How does an antibody hold a surface that is greasy in the middle and charged at both ends? The target, a bacterial VOC family protein, offers an oily strand with acidic residues near one end and lysines near the other. A binder must cover the oil without burying unpaired charge, and set positive groups by the acids and negative groups by the lysines.

Target sequence: MSFESKDTAAREGKGGGLQINPYLFFNGNCEAAFTYYAEILGGTIVAMLPHEGTPAAEQVPAEWLGKVLHAKLKIGDQFLMASDAPPGRFAPPQGFSVNINIESPQEAERIFEALAKDGKVTMPIGQTFWALRFGMLVDQFGTPWMINCQEAS

Starting design, an antibody Fv with heavy chain VH and light chain VL: VH: QVHLEESGGGLVKPGGSLRLSCVASGFSFRHLVISWIRQAPGKGLEWLSYIFTILPSPSNADSMKGRFTISRDNARSSLYLQVHSLRVEDTAVYYCARHSYDLSSEVWYLEHWGQGTLVTVSS VL: QSALTQPPSASGTPGQRVTISCSGSSSNLGNAYVHWYQQLPGTAPKLLIYSNNKRASGVPDRFSGSRSGTSASLAISGLRSEDEADYYCAASKSDEVSAVFGTGTKVTVL

In silico complex, binder last:
Amino acid sequence: MSFESKDTAAREGKGGGLQINPYLFFNGNCEAAFTYYAEILGGTIVAMLPHEGTPAAEQVPAEWLGKVLHAKLKIGDQFLMASDAPPGRFAPPQGFSVNINIESPQEAERIFEALAKDGKVTMPIGQTFWALRFGMLVDQFGTPWMINCQEAS
Amino acid sequence: QVHLEESGGGLVKPGGSLRLSCVASGFSFRHLVISWIRQAPGKGLEWLSYIFTILPSPSNADSMKGRFTISRDNARSSLYLQVHSLRVEDTAVYYCARHSYDLSSEVWYLEHWGQGTLVTVSS
Amino acid sequence: QSALTQPPSASGTPGQRVTISCSGSSSNLGNAYVHWYQQLPGTAPKLLIYSNNKRASGVPDRFSGSRSGTSASLAISGLRSEDEADYYCAASKSDEVSAVFGTGTKVTVL
């Protein structure tokens, strides 16, 4: 006799394995942020769900119904995920950066400049002892980024 | 309640074109994922294409054999399926249907369907 | 994309249990979730079951779904005359919007 739980049956059809994906929180501008990231990084939005029409709608004010409950952005085989934090629960991200590794110095500079637009450069992009290009920024949506081009010439 | 209504079907000769419309109401249009599905008389269901209504850039889903083009008009809460170079085998009821997303499985599924619009291709 | 295979027909008498199978391959049903639709004559399909075994809102609990390997099954217990319809499975993978439909099963209530 083999055991099989209801959760096992409900999850059949997923790939296996552990995944680690950044989950970002925004203060109402998640849709704009992820739309911009998809354009800059060449990604595909695979989910963009509002609070409206979900059980979470009962826990937010009316003006938040159109804000993002869950968004998922696919870049190659990797994902970023995000939501608009409910009012009063948002805190600016601290103590980490989303790191982008890129092989092309030209793409590294392009992406850095695009993400830095209307944001704050915390380390200008340039050559370091470990990277052909490296830079750090906080973008216009508050997301901290590192751009790292490791192919030394 | 989400309501979807298809229109624009009718009788057309082989080689002709039609534009099918899907009008959404009862929910915000900008957050929909909608597919076109067809069903030939006495046959099963065939998925054709989809669109995310929220994305501002070109939102065309894959075309079947390059003869089908999907588009949207967010101001009118409408989606369109342009069908070119029609053949007799394109005779079918064409449905639009809204996807819902299951957060636990991370899967899209068709939840709300329109009533369909009949396209008949006959010489 | 190859359709999922369903028996063309199934039948039962009122009160009986009817099951409908849905079979695929590792490429179209492996790592996919199965959904079930009811289509009454002359009407659009209606969702019954999504994500293998979850019942859509307003669907009676006599409808149930199950999944194993490259197969899925819809069960209708306590069969009623209004259950006479065509039934379709569909498969979709996580993070993909597209779906593959089954060949359909006509259920007849005797």

Every structure and every outcome here is computed; no binding has been measured. Residues are numbered sequentially along each chain, not by an antibody scheme.

The target's strand runs through I45, V46, A47, M48, L49 and P50. E31 and E52 are the acids; K14 and K72 are the lysines. In the starting model, VH F52, I54, L55, Y101, L103 and W108 cover the strand. VH R30 pairs with E31, while VH E106 and VL D95 pair with K72.

### Variant 1: VH R30H + S105Y

VH R30, in CDR-H1, forms a salt bridge with target E31. VH S105, in CDR-H3, makes only slight contact with K14. Can histidine stand in for arginine beside an acid, and does a large aromatic ring at 105 find a partner?

Result: predicted affinity is essentially unchanged, so the starting design remains the best design so far. H30 hydrogen-bonds to E31 and rests against it, while Y105 finds no lasting contact. Histidine probably suffices because it is still a polar partner for the acid.

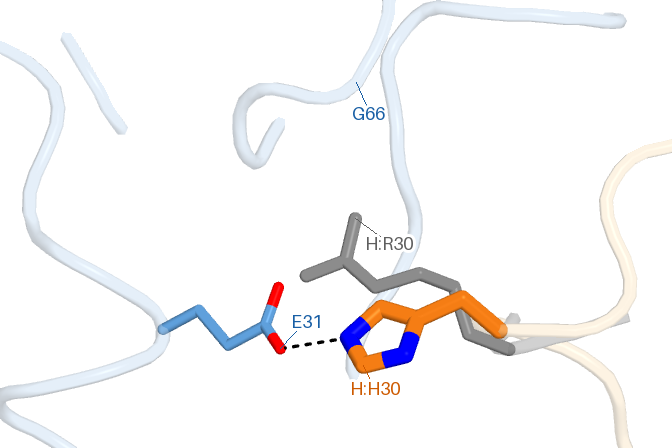
Close-up of VH R30H near target E31 and G66, with the old side chain gray, the new one orange and the target's residues blue. Here and below, any dashes link polar atoms that lie close in one sampled model; only those that persist from model to model count as bonds in the text.

### Variant 2: VH L55F + Y101H

VH L55, in CDR-H2, sits against target I45. VH Y101, in CDR-H3, covers A47 and L49. What happens when one greasy residue becomes a bigger one and a tyrosine becomes a smaller, more polar ring?

Result: the variant comes out level in the prediction, and the starting design is kept. F55 still covers I45; H101 keeps L49 but loses A47. VH E106 also gains a hydrogen bond to H70, which may offset that loss.

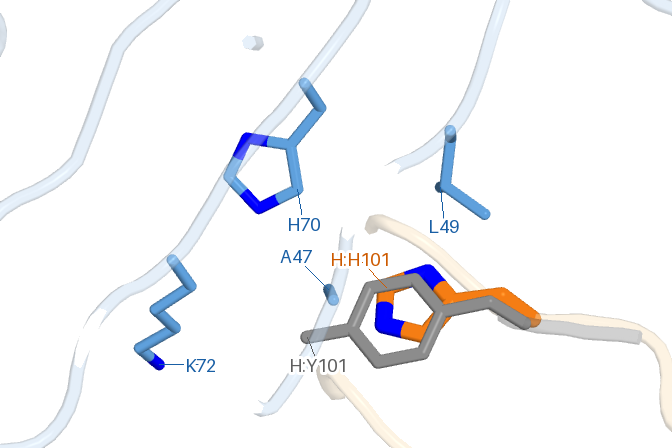
Close-up of VH Y101H near target A47, L49, H70 and K72.

### Variant 3: VH F27H + H31L, VL K93E

VH F27 only grazes target E52 and G53, whereas VH H31 lies against P50 and G66. Both are in CDR-H1. VL K93, in CDR-L3, has no lasting contact. Does it help to put the polar ring near the acid, the greasy chain near the proline, and a negative charge on the light chain?

Result: the variant is much less likely to bind, by the model, and the starting design stays. The model finds no pose it trusts, so the contacts cannot say which of the three mutations is responsible.

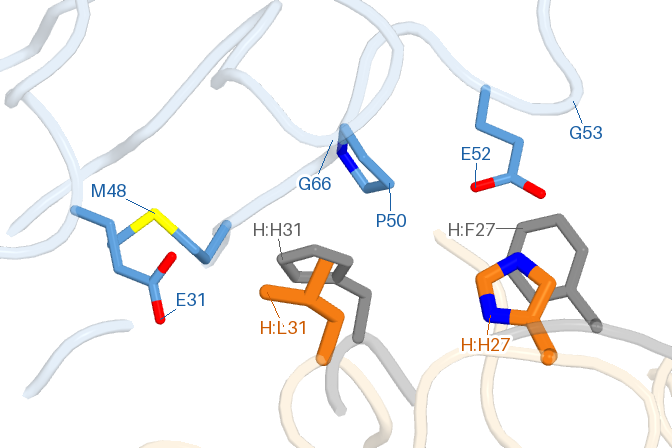
Close-up of VH H31L and F27H near target E31, M48, P50, E52, G53 and G66.

### Variant 4: VH F27H + H31L, VL S94E

The same two VH mutations return, again replacing F27 at the edge of E52 and H31 against P50 and G66. This time the new acid is one position along in CDR-L3, where VL S94 has only a faint contact with K14. Does the position of the negative charge matter?

Result: predicted affinity is higher, and this variant becomes the best design so far. The pose shifts. H27 now rests on E52, VH S28 hydrogen-bonds to E52, L31 covers M48 and P50, and VL E94 forms a salt bridge with K72. An acid within reach of a lysine is a likely contributor, but the three mutations are not separated.

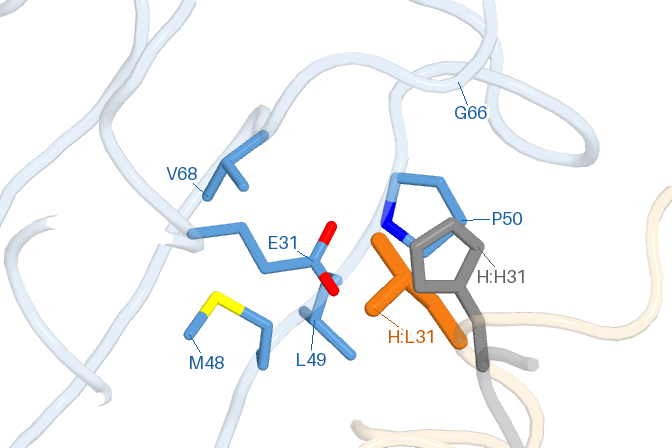
Close-up of VH H31L near target E31, M48, L49, P50, G66 and V68.

### Variant 5: VH F52Y + Y101I + L103Y

These three VH residues all face the strand: F52 covers V46, Y101 covers A47 and L49, and L103 covers L49 and H70. Can the greasy surface accept a reshuffle of aromatic and aliphatic side chains?

Result: the variant falls far behind in the prediction, and the best design so far is unchanged. No reliable pose emerges, so the contacts offer no explanation and none of the three can be blamed alone.

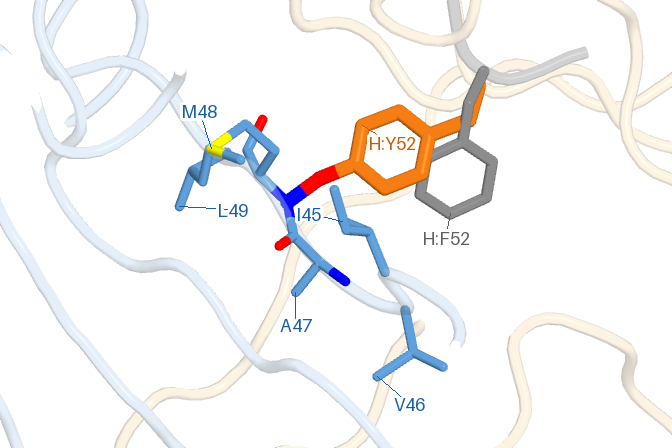
Close-up of VH F52Y near target I45, V46, A47, M48 and L49.

### Variant 6: VH L31Y, VL E94T + D95E

VH L31 covers target M48 and P50. VL E94 touches K14 and pairs with K72, and VL D95 also pairs with K72. What if 31 gains a ring that can reach E31, 94 gives up its charge, and 95 keeps its charge on a longer arm?

Result: predicted affinity is lower, and the variant is set aside. Y31 keeps its greasy contacts and adds a hydrogen bond to E31, and VL E95 still pairs with K72. T94, however, touches nothing lastingly, and the contacts of VH H27 and S28 with E52 disappear. Losing the partner at 94 may be part of the cost.

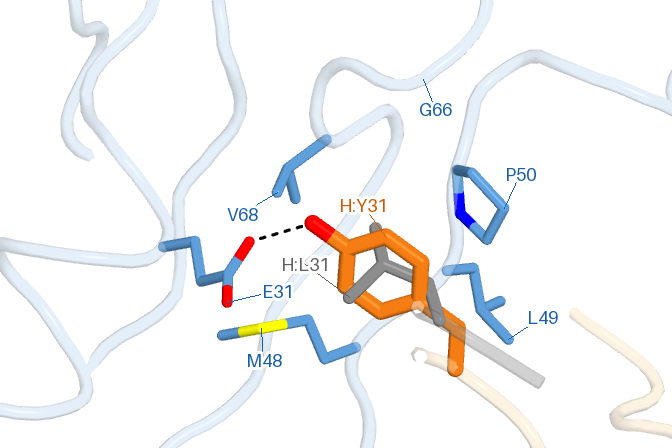
Close-up of VH L31Y near target E31, M48, L49, P50, G66 and V68.

### Variant 7: VH I54F, VL N31D + D95T

VH I54, in CDR-H2, covers target I45 and M48. VL N31, in CDR-L1, lightly touches A10, G13 and K14. VL D95 pairs with K72. Does a bulkier residue at 54 pay off while an acid moves from 95 to 31?

Result: the variant is expected to hurt binding, so the best design so far stands. F54 covers the same two residues as before. T95 reaches V46 and F79 but cannot form a salt bridge, and D31 makes only slight contact with R11. The lost charge pairing with K72 is a plausible reason, though the mutations came together.

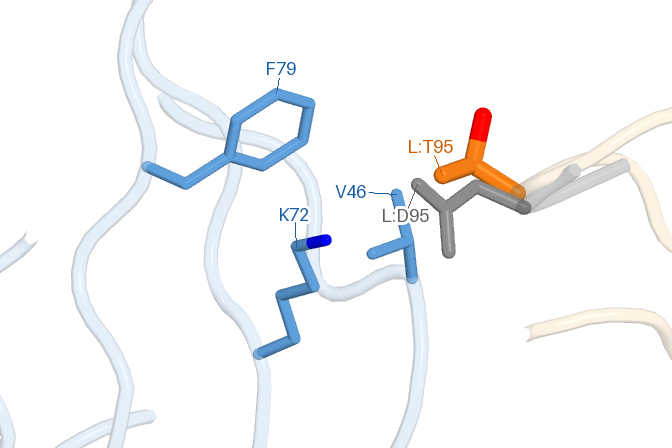
Close-up of VL D95T near target V46, K72 and F79.

### Variant 8: VH H27F + L31H, VL K93E

Here VH 27 and 31 return to their starting residues, replacing H27 on target E52 and L31 on M48 and P50. VL K93, still without a lasting contact, becomes an acid beside E94. Do the earlier CDR-H1 residues work in this new setting?

Result: the model puts this variant far behind, and it is not carried forward. H31 gains a hydrogen bond to E31 and keeps M48 and P50. Yet F27 loses E52, S28 loses its hydrogen bonds there, and E94 loses its salt bridge with K72. Those lost polar contacts probably matter, but no single mutation is isolated.

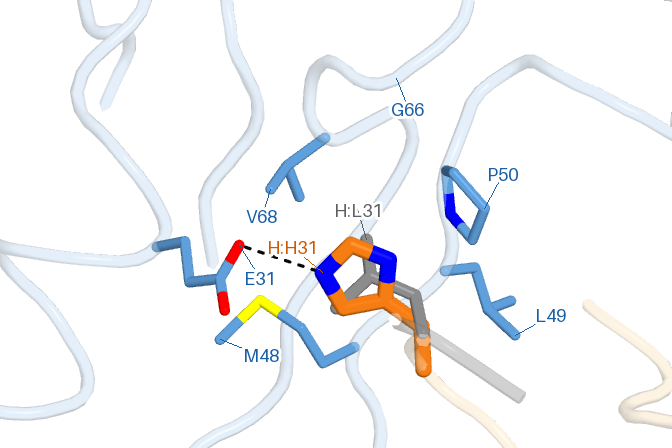
Close-up of VH L31H near target E31, M48, L49, P50, G66 and V68.

### Variant 9: VH Y101F, VL G30S + S51Y

VH Y101 covers target A47 and L49. VL G30, in CDR-L1, and S51, in CDR-L2, have no lasting contact. Is tyrosine's hydroxyl needed, and can two larger light-chain residues find something to hold?

Result: predicted affinity is much lower, and the best design so far is retained. F101 keeps A47 and L49 and even adds H70, while S30 and Y51 make only slight contacts. The losses are elsewhere: S28 no longer bonds to E52 and L31 leaves M48. The contacts at 101 do not explain so large a drop.

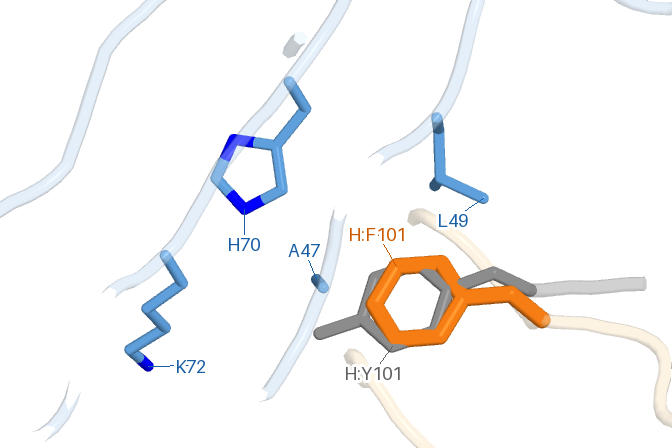
Close-up of VH Y101F near target A47, L49, H70 and K72.

### Variant 10: VH I54S + Y101I

VH I54 covers target I45 and M48; VH Y101 covers A47 and L49. What if one greasy contact becomes small and polar and the other loses its ring?

Result: the variant is far less likely to bind, by the model, and is dropped. With no trustworthy pose, the contacts are silent. Serine is a poor match for a greasy patch, which may contribute, but Y101I changes at the same time.

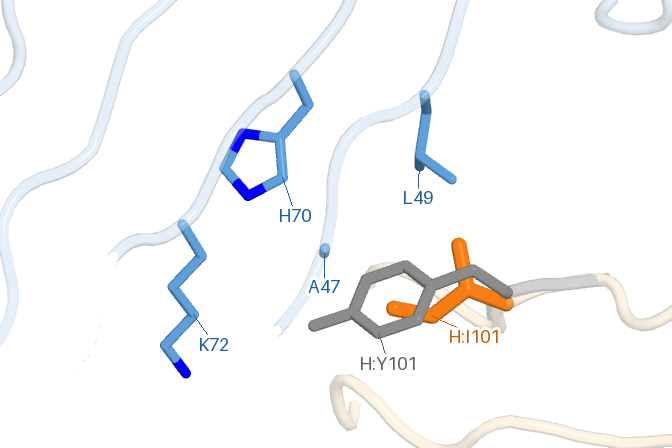
Close-up of VH Y101I, with the variant laid onto the earlier design's pose, near target A47, L49, H70 and K72.

### Variant 11: VH H27R, VL N52Y

VH H27 rests on target E52. VL N52, in CDR-L2, only brushes A10. Does a full positive charge beside the acid do better than histidine, and does tyrosine improve a weak contact?

Result: no clear change is predicted, and the best design so far is kept. R27 hydrogen-bonds to the backbone of E52, but S28 loses its own bonds to that residue, so gain and loss may cancel. Y52 makes no lasting contact.

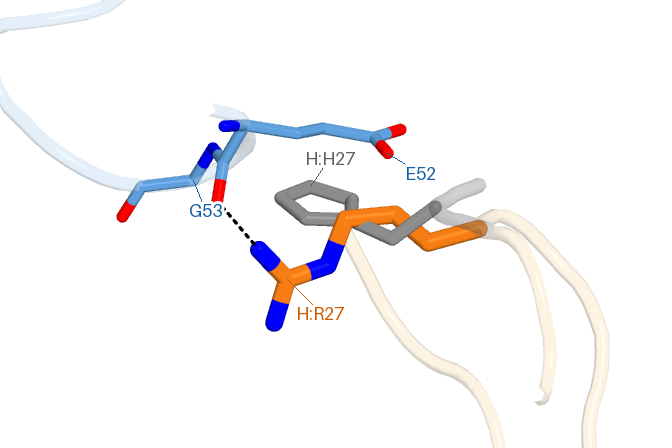
Close-up of VH H27R near target E52 and G53.

### Variant 12: VH R30K + I54V, VL S98R

VH R30 pairs with target E31, VH I54 covers I45 and M48, and VL S98, in CDR-L3, touches nothing lastingly. Can lysine keep the salt bridge, can a slightly smaller greasy residue serve at 54, and does a charge at 98 matter?

Result: the variant comes out ahead in the prediction and becomes the best design so far. K30 keeps the salt bridge, as its positive charge would suggest. V54 now leans on E31 instead of I45 and M48, and R98 has no lasting contact. The contacts do not account for the gain.

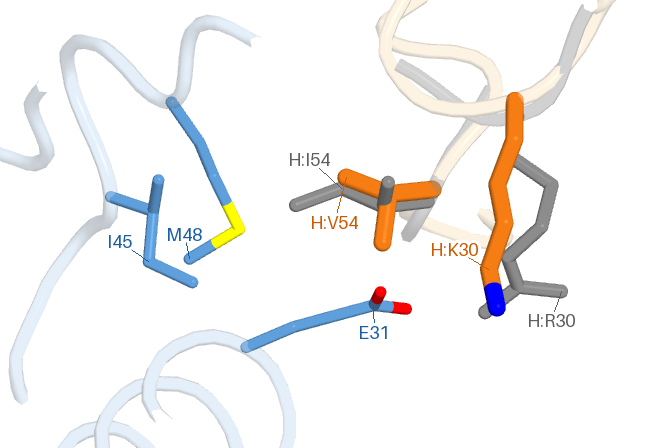
Close-up of VH I54V and R30K near target E31, I45 and M48.

### Variant 13: VH F52T, VL N31S

VH F52 covers target V46 with a large ring. VL N31 has no lasting contact at this stage. What follows when that ring gives way to a small polar residue, and serine replaces asparagine?

Result: this variant is expected to help, and it becomes the best design so far. T52 has no lasting contact of its own and S31 only skims G13. But the pose shifts: V54 reaches I45, L55 reaches T35, and S28 regains a hydrogen bond to E52. The smaller residue at 52 may let its neighbors settle closer, though the two mutations are not separated.

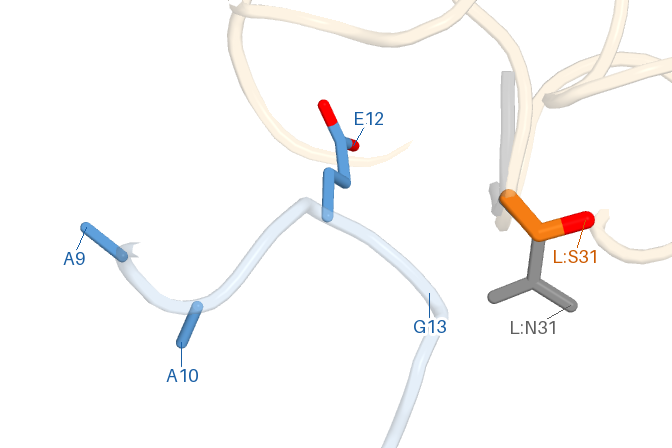
Close-up of VL N31S near target A9, A10, E12 and G13.

### Variant 14: VH H99E, VL A32S

Neither VH H99, in CDR-H3, nor VL A32, in CDR-L1, has a lasting contact with the target. Can mutations away from the contacts still shift the prediction?

Result: predicted affinity stays about where it was, so the best design so far is unchanged. Neither new residue gains a partner. Some hydrogen bonds from H27 and S28 to E52 vanish, as does L103's contact with L49, and why this costs nothing clear is not evident from the contacts.

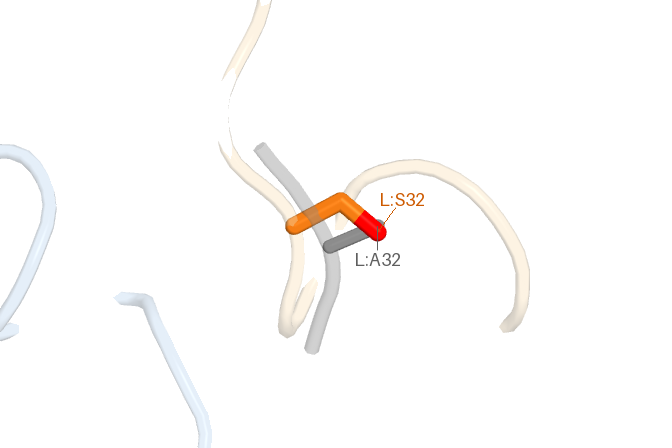
Close-up of VL A32S, with no target residue close enough to be drawn.

### Variant 15: VL Y33D + E94Y

VL Y33, in CDR-L1, has no lasting contact in this pose. VL E94 forms salt bridges with target K14 and K72. Can an aromatic residue replace that charge?

Result: the model sees no real difference, and the best design so far is kept. D33 touches nothing lastingly. Y94 gives up both salt bridges but hydrogen-bonds to the backbone of A10 and rests on R11 and K14, contacts that may compensate.

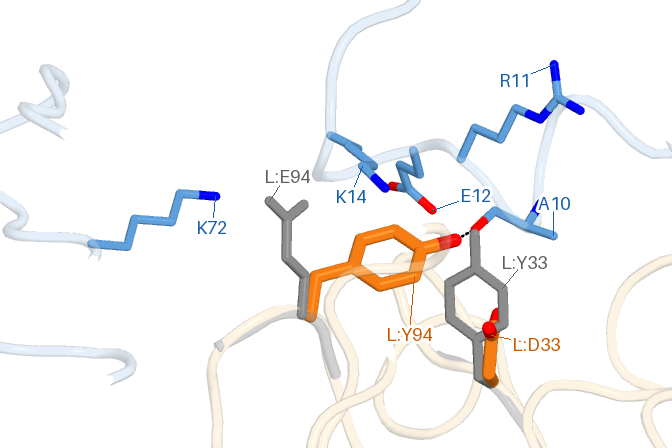
Close-up of VL E94Y and Y33D near target A10, R11, E12, K14 and K72.

### The design that emerges

The overall best is the variant with VH F52T and VL N31S, built on the earlier gains. Its predicted affinity is far higher than the starting design's.

Final design: VH: QVHLEESGGGLVKPGGSLRLSCVASGHSFKLLVISWIRQAPGKGLEWLSYITTVLPSPSNADSMKGRFTISRDNARSSLYLQVHSLRVEDTAVYYCARHSYDLSSEVWYLEHWGQGTLVTVSS VL: QSALTQPPSASGTPGQRVTISCSGSSSNLGSAYVHWYQQLPGTAPKLLIYSNNKRASGVPDRFSGSRSGTSASLAISGLRSEDEADYYCAASKEDEVRAVFGTGTKVTVL

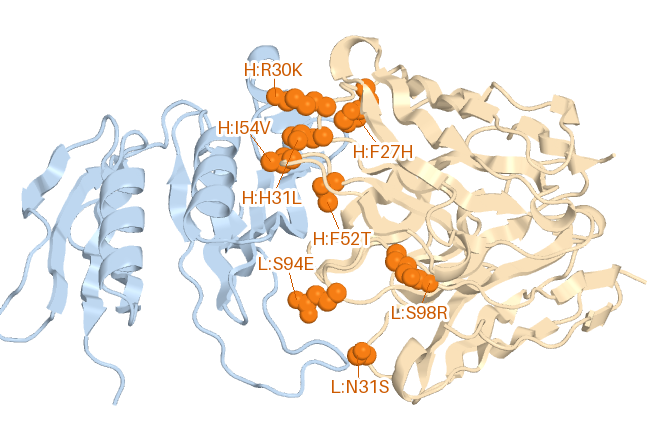
The whole final complex, target pale blue and binder pale orange, with the side chains that differ from the start as orange spheres.

### What this target wants from a binder

The predictions favor a greasy center with matched charges around it. On VH, leucine at 31 covers M48 and P50, and a medium aliphatic residue at 54 suits I45 and M48: valine is in the best design, while variants with phenylalanine or serine there fall behind, always alongside other mutations. Position 55 accepts leucine or phenylalanine. L103 and W108 also cover the strand, though W108 was never varied. At 101, keep tyrosine; histidine is tolerated, while isoleucine and phenylalanine appear only in variants that fall far behind. Position 52 does not need a large aromatic.

At the acidic end, a positive or polar residue at VH 30 suits E31, and histidine or arginine at VH 27 suits E52, with S28 helping. At the lysine end, VH E106 and VL D95 supply negative charge, and both variants that change D95 lose ground. VL 94 should hold a real partner, either glutamate or tyrosine. Avoid an acid at VL 93, which appears only in variants that drop sharply, though never alone.